# A nanobody against a bacterial peroxiredoxin

The target is a thioredoxin-dependent peroxiredoxin from Alphaproteobacteria, a member of a family of peroxide-reducing enzymes.

Target sequence: MREGLRLPSVELPATTGGSIDLSTLEERALLVLYPWTGRPGTPNPPRWDDIPGAHGSTPELEGFRDSAERFENAGIAIFGLSRQDTAWQRELAERLSLSFPLLSDVDDKLWPALGAPTFETGGEIYLKRATLLVENGQVAAVFADIADPAGHATDLLQRLLG

Starting nanobody (VHH) sequence: QVQLVETGGGLVQPGGSLRLSCTASGFTSDIITEYWVRQAPGKGLEWLSGIKADGGDTSYARSVKGRFTISRDNAKNTLYLQMNSLQPDDTAVYFCVKLTYDKESREVDQYWGQGTQVTVSS

The two are predicted to dock like this:
Amino acid sequence: MREGLRLPSVELPATTGGSIDLSTLEERALLVLYPWTGRPGTPNPPRWDDIPGAHGSTPELEGFRDSAERFENAGIAIFGLSRQDTAWQRELAERLSLSFPLLSDVDDKLWPALGAPTFETGGEIYLKRATLLVENGQVAAVFADIADPAGHATDLLQRLLG
Amino acid sequence: QVQLVETGGGLVQPGGSLRLSCTASGFTSDIITEYWVRQAPGKGLEWLSGIKADGGDTSYARSVKGRFTISRDNAKNTLYLQMNSLQPDDTAVYFCVKLTYDKESREVDQYWGQGTQVTVSS
Repeated sequence: MREGLRLPSVELPATTGGSIDLSTLEERALLVLYPWTGRPGTPNPPRWDDIPGAHGSTPELEGFRDSAERFENAGIAIFGLSRQDTAWQRELAERLSLSFPLLSDVDDKLWPALGAPTFETGGEIYLKRATLLVENGQVAAVFADIADPAGHATDLLQRLLG
Repeated sequence: QVQLVETGGGLVQPGGSLRLSCTASGFTSDIITEYWVRQAPGKGLEWLSGIKADGGDTSYARSVKGRFTISRDNAKNTLYLQMNSLQPDDTAVYFCVKLTYDKESREVDQYWGQGTQVTVSS
């Protein structure tokens, strides 16, 4: 993932219904890449506790939910991205009352063109946690090495608006 | 040395058909997904169709669904795109792309062909 990278035109299914093509957005957006979210009563993927950065997607998305009005007031939209399907993402979006879409890249349409780093466990590939600032269909900034997923949205507000 | 070579492009009249081929050589890592993208003059890349290695599941962009068909011949190590009912706005350079996973580096790599020109014009 690099600054200046132009997003390809792809449509990704969204938890808010229909599909979204990020390359056509005219406003600034944060694209929040996350590995995976669980459900109550469902086991984590294999070796999840042993993989650095695998945990934390739910509190990360809650942080963006709690900061969503401030991002919106600054003209910054929020989108989540993972390789989970939309039905899985929708359960979480409804349970957390997210105000922004989660996009499914289960068909590997976007993340490879972004050069997004991954990890593998249990025969499945997951996106590493990162956030991209997208402006005019291009990557304007890359935020990786997120040590505190729960505090990430607040940290971004300070970096972008402070 | 990894190589992807696209062939089958050319000039075709509106309503016509073309079949693109992408022949691969030199791959040593596991292929995960293969897909076609295009770039029309003055535009960005557009993802068209993909096929997953593990189950052969296919997917299509709305703009080409019903007109284009992706397929793979494993014996020939060749990916195909059958394009029917071509229209002038299908004019573009078409690229094949393959994603690989290397267990040792734990990285996904992508490989691009050089592209083949398709021109739809009367």

The site on the target includes the loop from P8 to E11, a charged loop from V106 to K109, the helical residues W111 to A113, and the strand residues E120 and I125. Numbering is sequential along each chain and follows no antibody scheme.

All structures and binding effects described here are computed, not measured. Each variant is compared with the baseline, the best design so far.

## 1. T33V

Q: Is the T33V variant predicted to be a better binder, a worse one, or equivalent?

A: Far worse, and the baseline stays. In CDR1, T33 only grazes target D108, yet with valine the binder has no reliable modelled placement. Valine is similar in size but has no hydroxyl, which suggests that a polar group matters beside this aspartate.

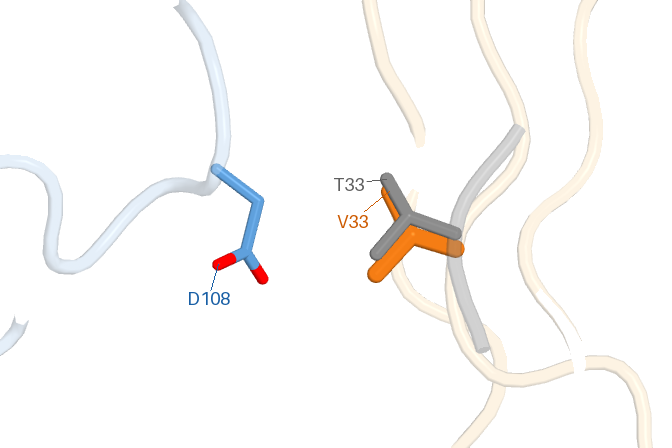
T33V beside target D108, with the old side chain in gray, the new one in orange and target residues in blue. Throughout, dashed lines are the polar contacts of just the one model drawn; the discussion ignores those that don't recur across predictions.

## 2. L99I

Q: If the binder differs from the baseline only by L99I, how does its predicted affinity compare?

A: It is roughly unchanged, so leucine is retained. In CDR3, L99 rests against target P112, while isoleucine meets both W111 and P112. This nonpolar surface apparently accepts either shape of medium-sized aliphatic side chain.

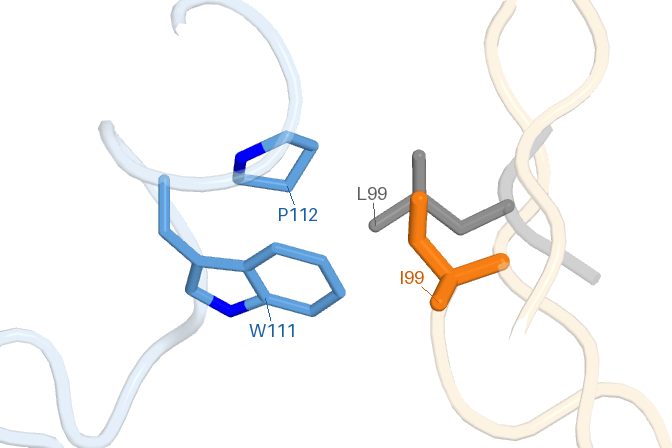
L99I with target W111 and P112.

## 3. D30R

Q: Is predicted binding preserved in the D30R variant?

A: It is preserved and improved, and D30R joins the baseline. The CDR1 aspartate has no lasting contact with the target, and arginine only brushes target G123. So light a touch explains little, though a positive charge may suit a site with several acidic residues.

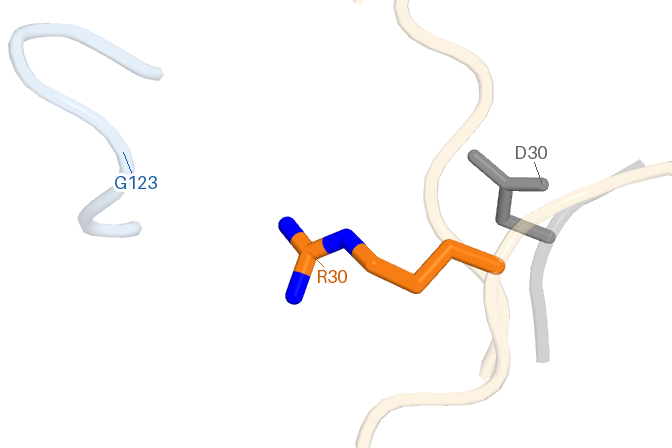
D30R with target G123.

## 4. L99R+R106P

Q: In which direction, if any, does L99R+R106P move predicted binding?

A: Sharply downward, so neither CDR3 mutation is kept. In the current baseline, binder L99 lies against target D108, W111 and P112, and binder R106 sits near the like charge of target R47. The variant yields no dependable pose. A charge on the nonpolar patch or a proline constraining the loop could be responsible, but the pair cannot separate them.

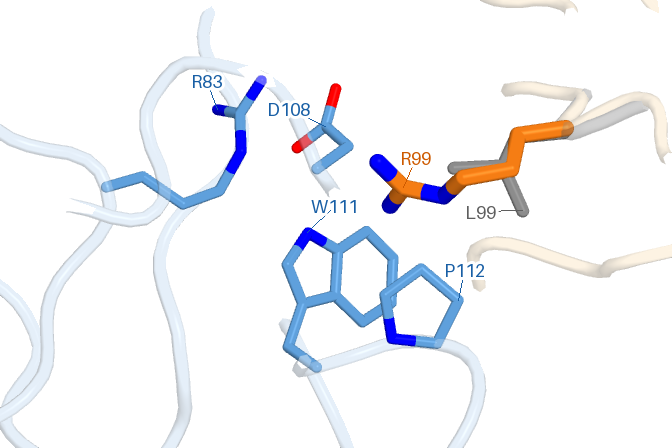
L99R, overlaid on the earlier design's pose, with target R83, D108, W111 and P112.

## 5. R106Y

Q: What does R106Y do to binding?

A: It is predicted to impair binding, and arginine stays. Tyrosine removes the apparent repulsion between this CDR3 position and target R47 but finds no stable contact of its own. The contacts do not explain the loss, and they show that relieving a like-charge pairing need not help.

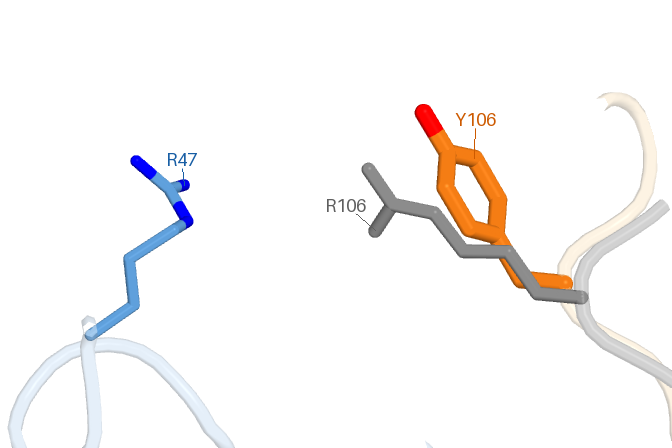
R106Y with target R47.

## 6. T33V

Q: With D30R in place, does T33V give a better, worse or equivalent binder?

A: A far worse one in the prediction, so threonine remains. Here binder T33 sits snugly against target D108, and valine again leaves the complex without a credible arrangement. The same result in two backgrounds strengthens the inference that the hydroxyl matters.

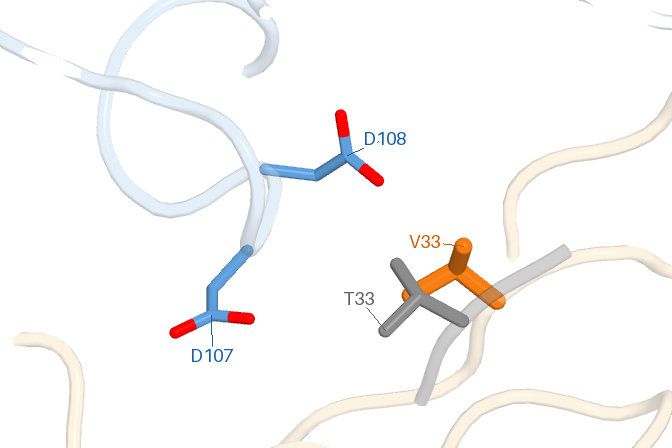
T33V with target D107 and D108.

## 7. L99A

Q: Imagine the baseline with only L99A changed. How would its affinity compare?

A: Its expected affinity is much lower, and the mutation is dropped. Binder L99 spans target D108, W111 and P112, whereas the alanine variant cannot be placed with confidence. Since isoleucine is tolerated, a lone methyl group probably fills too little of this space.

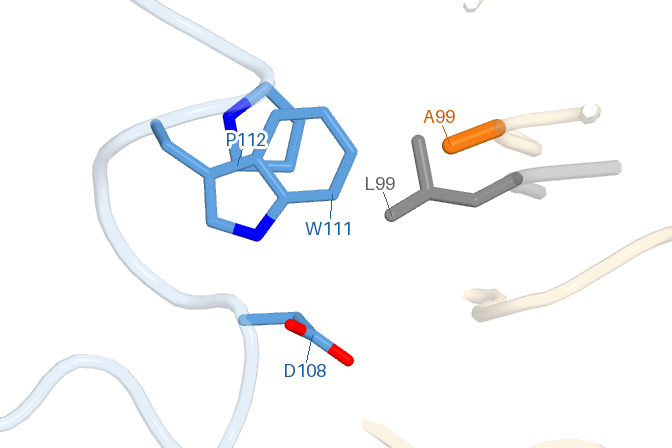
L99A with target D108, W111 and P112.

## 8. K52E

Q: Does the K52E variant preserve binding?

A: No, predicted binding is greatly reduced, and lysine stays. In CDR2, K52 donates a hydrogen bond to the backbone of target V106, and with glutamate no convincing pose emerges. Glutamate cannot donate that bond and is probably repelled by target D107 and D108.

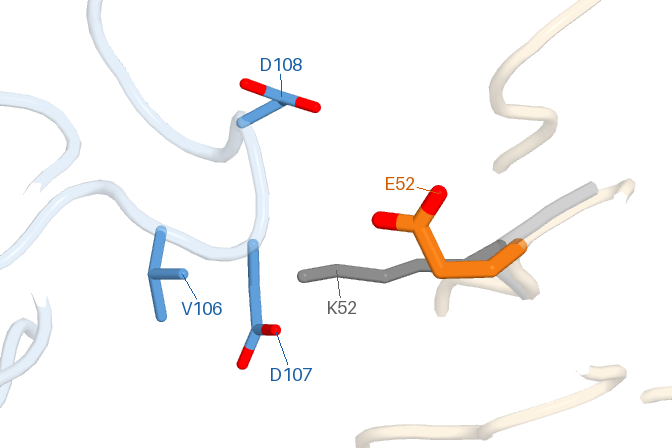
K52E, overlaid on the earlier design's pose, with target V106, D107 and D108.

## 9. V108I

Q: Which way, if either, does binding shift with V108I?

A: Computed binding falls steeply, so valine is retained. In CDR3, V108 nestles against target W111 and I125, and isoleucine touches the same residues. The contacts therefore leave the drop unexplained, although there may be too little room for an extra carbon.

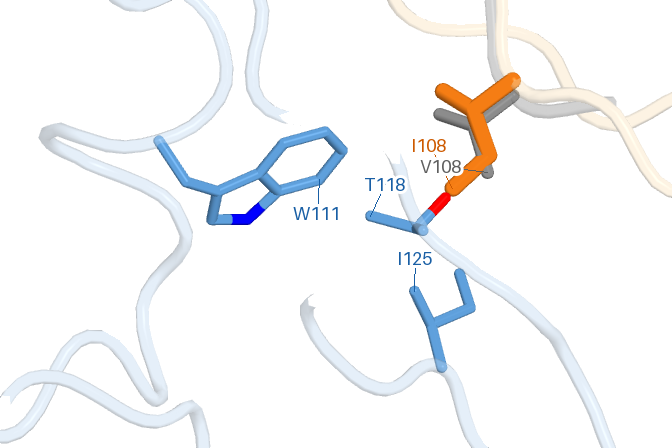
V108I with target W111, T118 and I125.

## 10. V108E

Q: What effect does V108E have on binding?

A: It severely impairs predicted binding and is not kept. Valine's fit against target W111 and I125 gives way to an uncertain placement of the whole binder. A likely reason is the cost of stripping water from a carboxylate to set it against nonpolar side chains.

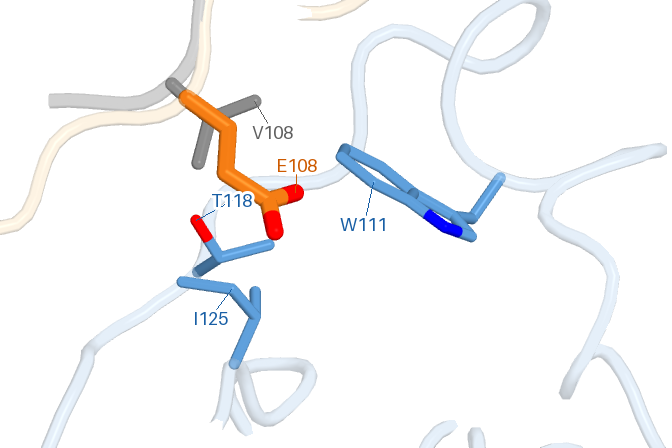
V108E, overlaid on the earlier design's pose, with target W111, T118 and I125.

## 11. S59W

Q: Is S59W better, worse or equivalent as a binder?

A: About equivalent by prediction, so the baseline is unchanged. In CDR2, S59 skims target D107 and K109, while tryptophan presses on target V10 and K109. Binder Y35 gains a hydrogen bond to the backbone of target D108, and binder W47 gains contact with target P112 and A113.

However, framework residues L45 and W47 lose their backbone hydrogen bonds to target S9, and binder E46 loses its contact there. The gains and losses appear to cancel.

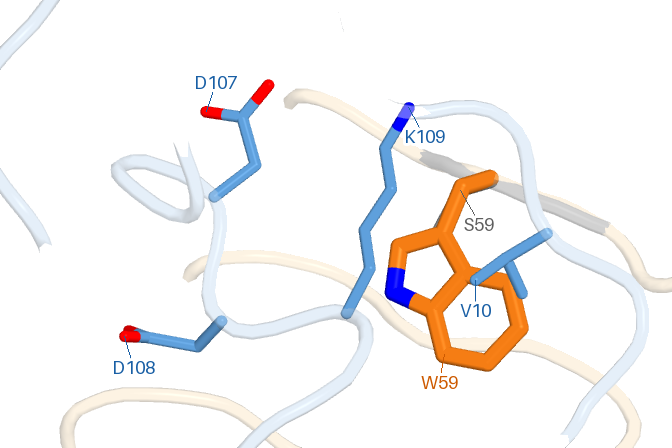
S59W, with the old binder overlaid on the new pose, beside target V10, D107, D108 and K109.

## 12. L99Y+Q110I

Q: How would affinity compare if the baseline carried L99Y+Q110I?

A: It is predicted to be far lower, and both CDR3 mutations are discarded. In the baseline, L99 covers target D108, W111 and P112, while Q110 touches target P112 and hydrogen-bonds to its backbone. The variant has no trustworthy pose. Tyrosine may be too bulky, and isoleucine's side chain cannot make that bond, but neither effect is isolated.

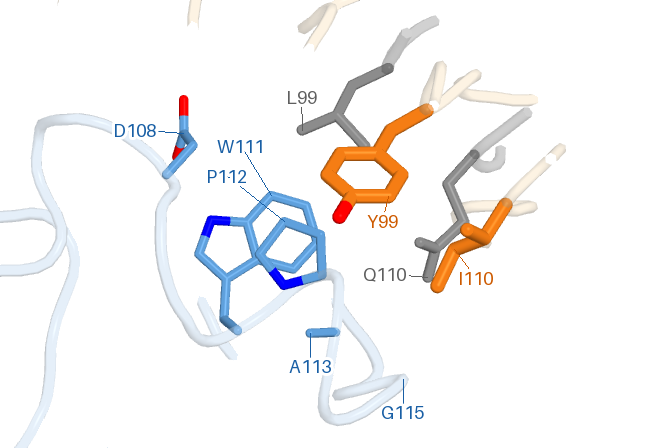
L99Y+Q110I with target D108, W111, P112, A113 and G115.

## 13. Q110Y

Q: Is binding preserved with Q110Y?

A: No, modelled binding is reduced, and glutamine stays. Tyrosine still leans on target P112 but loses the hydrogen bond to its backbone. This suggests that glutamine's amide supplies something that nonpolar contact alone does not replace.

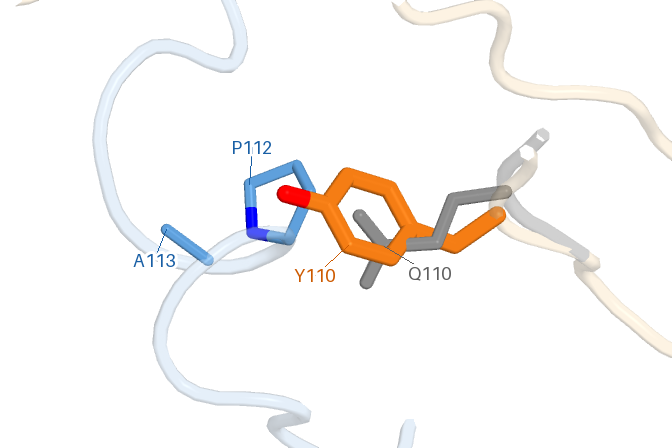
Q110Y with target P112 and A113.

## 14. D54N

Q: What is the direction of any change in binding with D54N?

A: Upward: predicted binding improves, and D54N enters the baseline. Neither residue at this CDR2 position holds a contact with the target, so no direct interaction accounts for the gain. Removing a negative charge may ease the approach to the target's acidic residues.

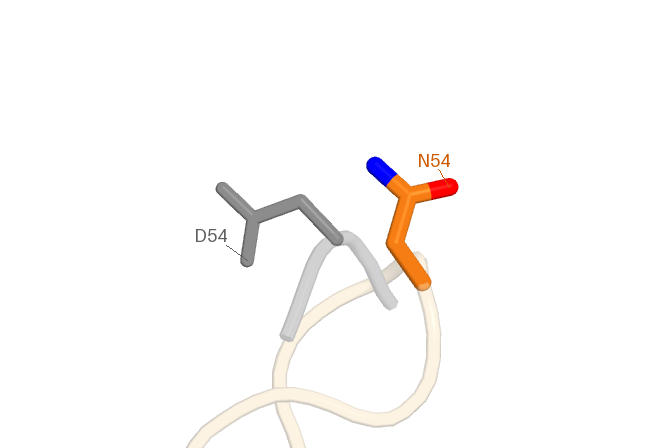
D54N, with no target residue close enough to be drawn.

## 15. A53P

Q: How does A53P affect binding?

A: It enhances predicted binding and is carried forward. Neither alanine nor proline makes a consistent target contact, but the binder's neighbouring K52 gains a salt bridge to target D108, while binder T33 loses a hydrogen bond to that aspartate. Proline restricts the backbone and may hold CDR2 in a shape that positions the lysine well.

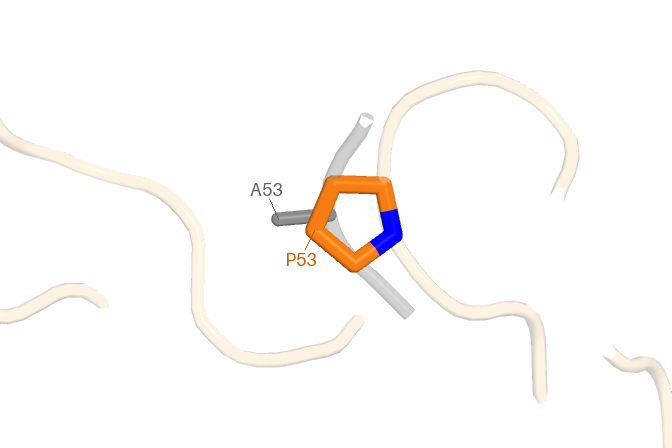
A53P, with no target residue near enough to be shown.

## 16. Y35T+D57R

Q: Does Y35T+D57R make a better, worse or equivalent binder?

A: A better one by prediction, and both mutations are kept. In CDR1, Y35 lightly touches target D108 and P112, whereas threonine has no persistent contact. In CDR2, D57 has no steady partner, but arginine lies against target D107 and forms a salt bridge with it. Binder T33 also regains its hydrogen bond to target D108. The new salt bridge is a plausible cause, though neither mutation is tested alone.

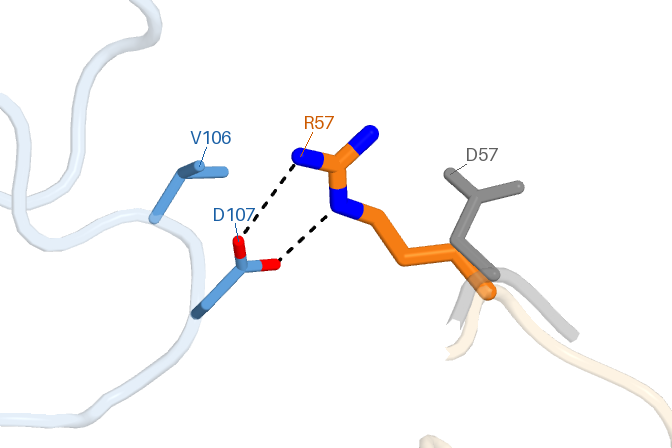
D57R with target V106 and D107.

## The final design

The best design overall carries D30R+Y35T+A53P+D54N+D57R. It is predicted to bind far better than the start, and its interface is modelled with confidence.

Final sequence: QVQLVETGGGLVQPGGSLRLSCTASGFTSRIITETWVRQAPGKGLEWLSGIKPNGGRTSYARSVKGRFTISRDNAKNTLYLQMNSLQPDDTAVYFCVKLTYDKESREVDQYWGQGTQVTVSS

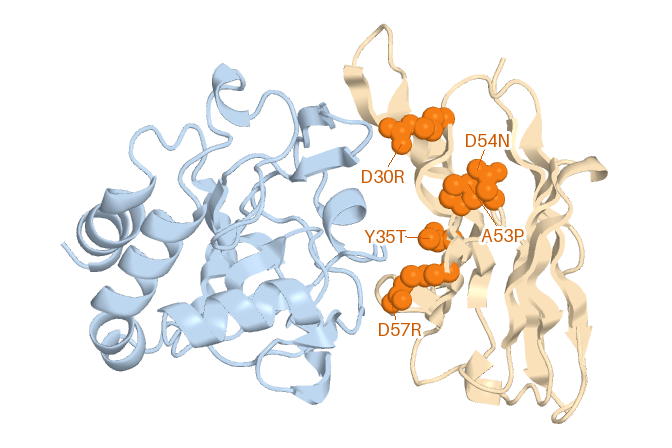
The whole final complex, with the target in pale blue, the binder in pale orange and side chains that differ from the start as orange spheres.

## What does this target want from a binder?

Over target W111, P112 and I125, the predictions favor closely fitted aliphatic side chains in CDR3: leucine or isoleucine at 99 and valine at 108. Alanine at 99 and isoleucine or glutamate at 108 are strongly disfavored. Binder Y101 adds contact with target E120 and I125, and glutamine at binder position 110 supplies a hydrogen bond that tyrosine does not. Arginine is also preferred to tyrosine at binder position 106, for unclear reasons.

Around target D107 and D108, the predictions favor hydrogen-bond donors and positive charge, provided by binder T33, K52 and probably R57. Valine at 33 and glutamate at 52 are the substitutions to avoid. Binder positions with little or no contact matter too, with proline favored at 53 and aspartate better replaced at 30 and 54.

Along target S9 to E11, the modelled interface uses the framework: binder L45 and W47 form backbone hydrogen bonds with S9, and binder R62 forms a salt bridge with E11. These positions are not mutated here, but added bulk at binder position 59, which trades the S9 bonds for other contacts, brings no predicted gain.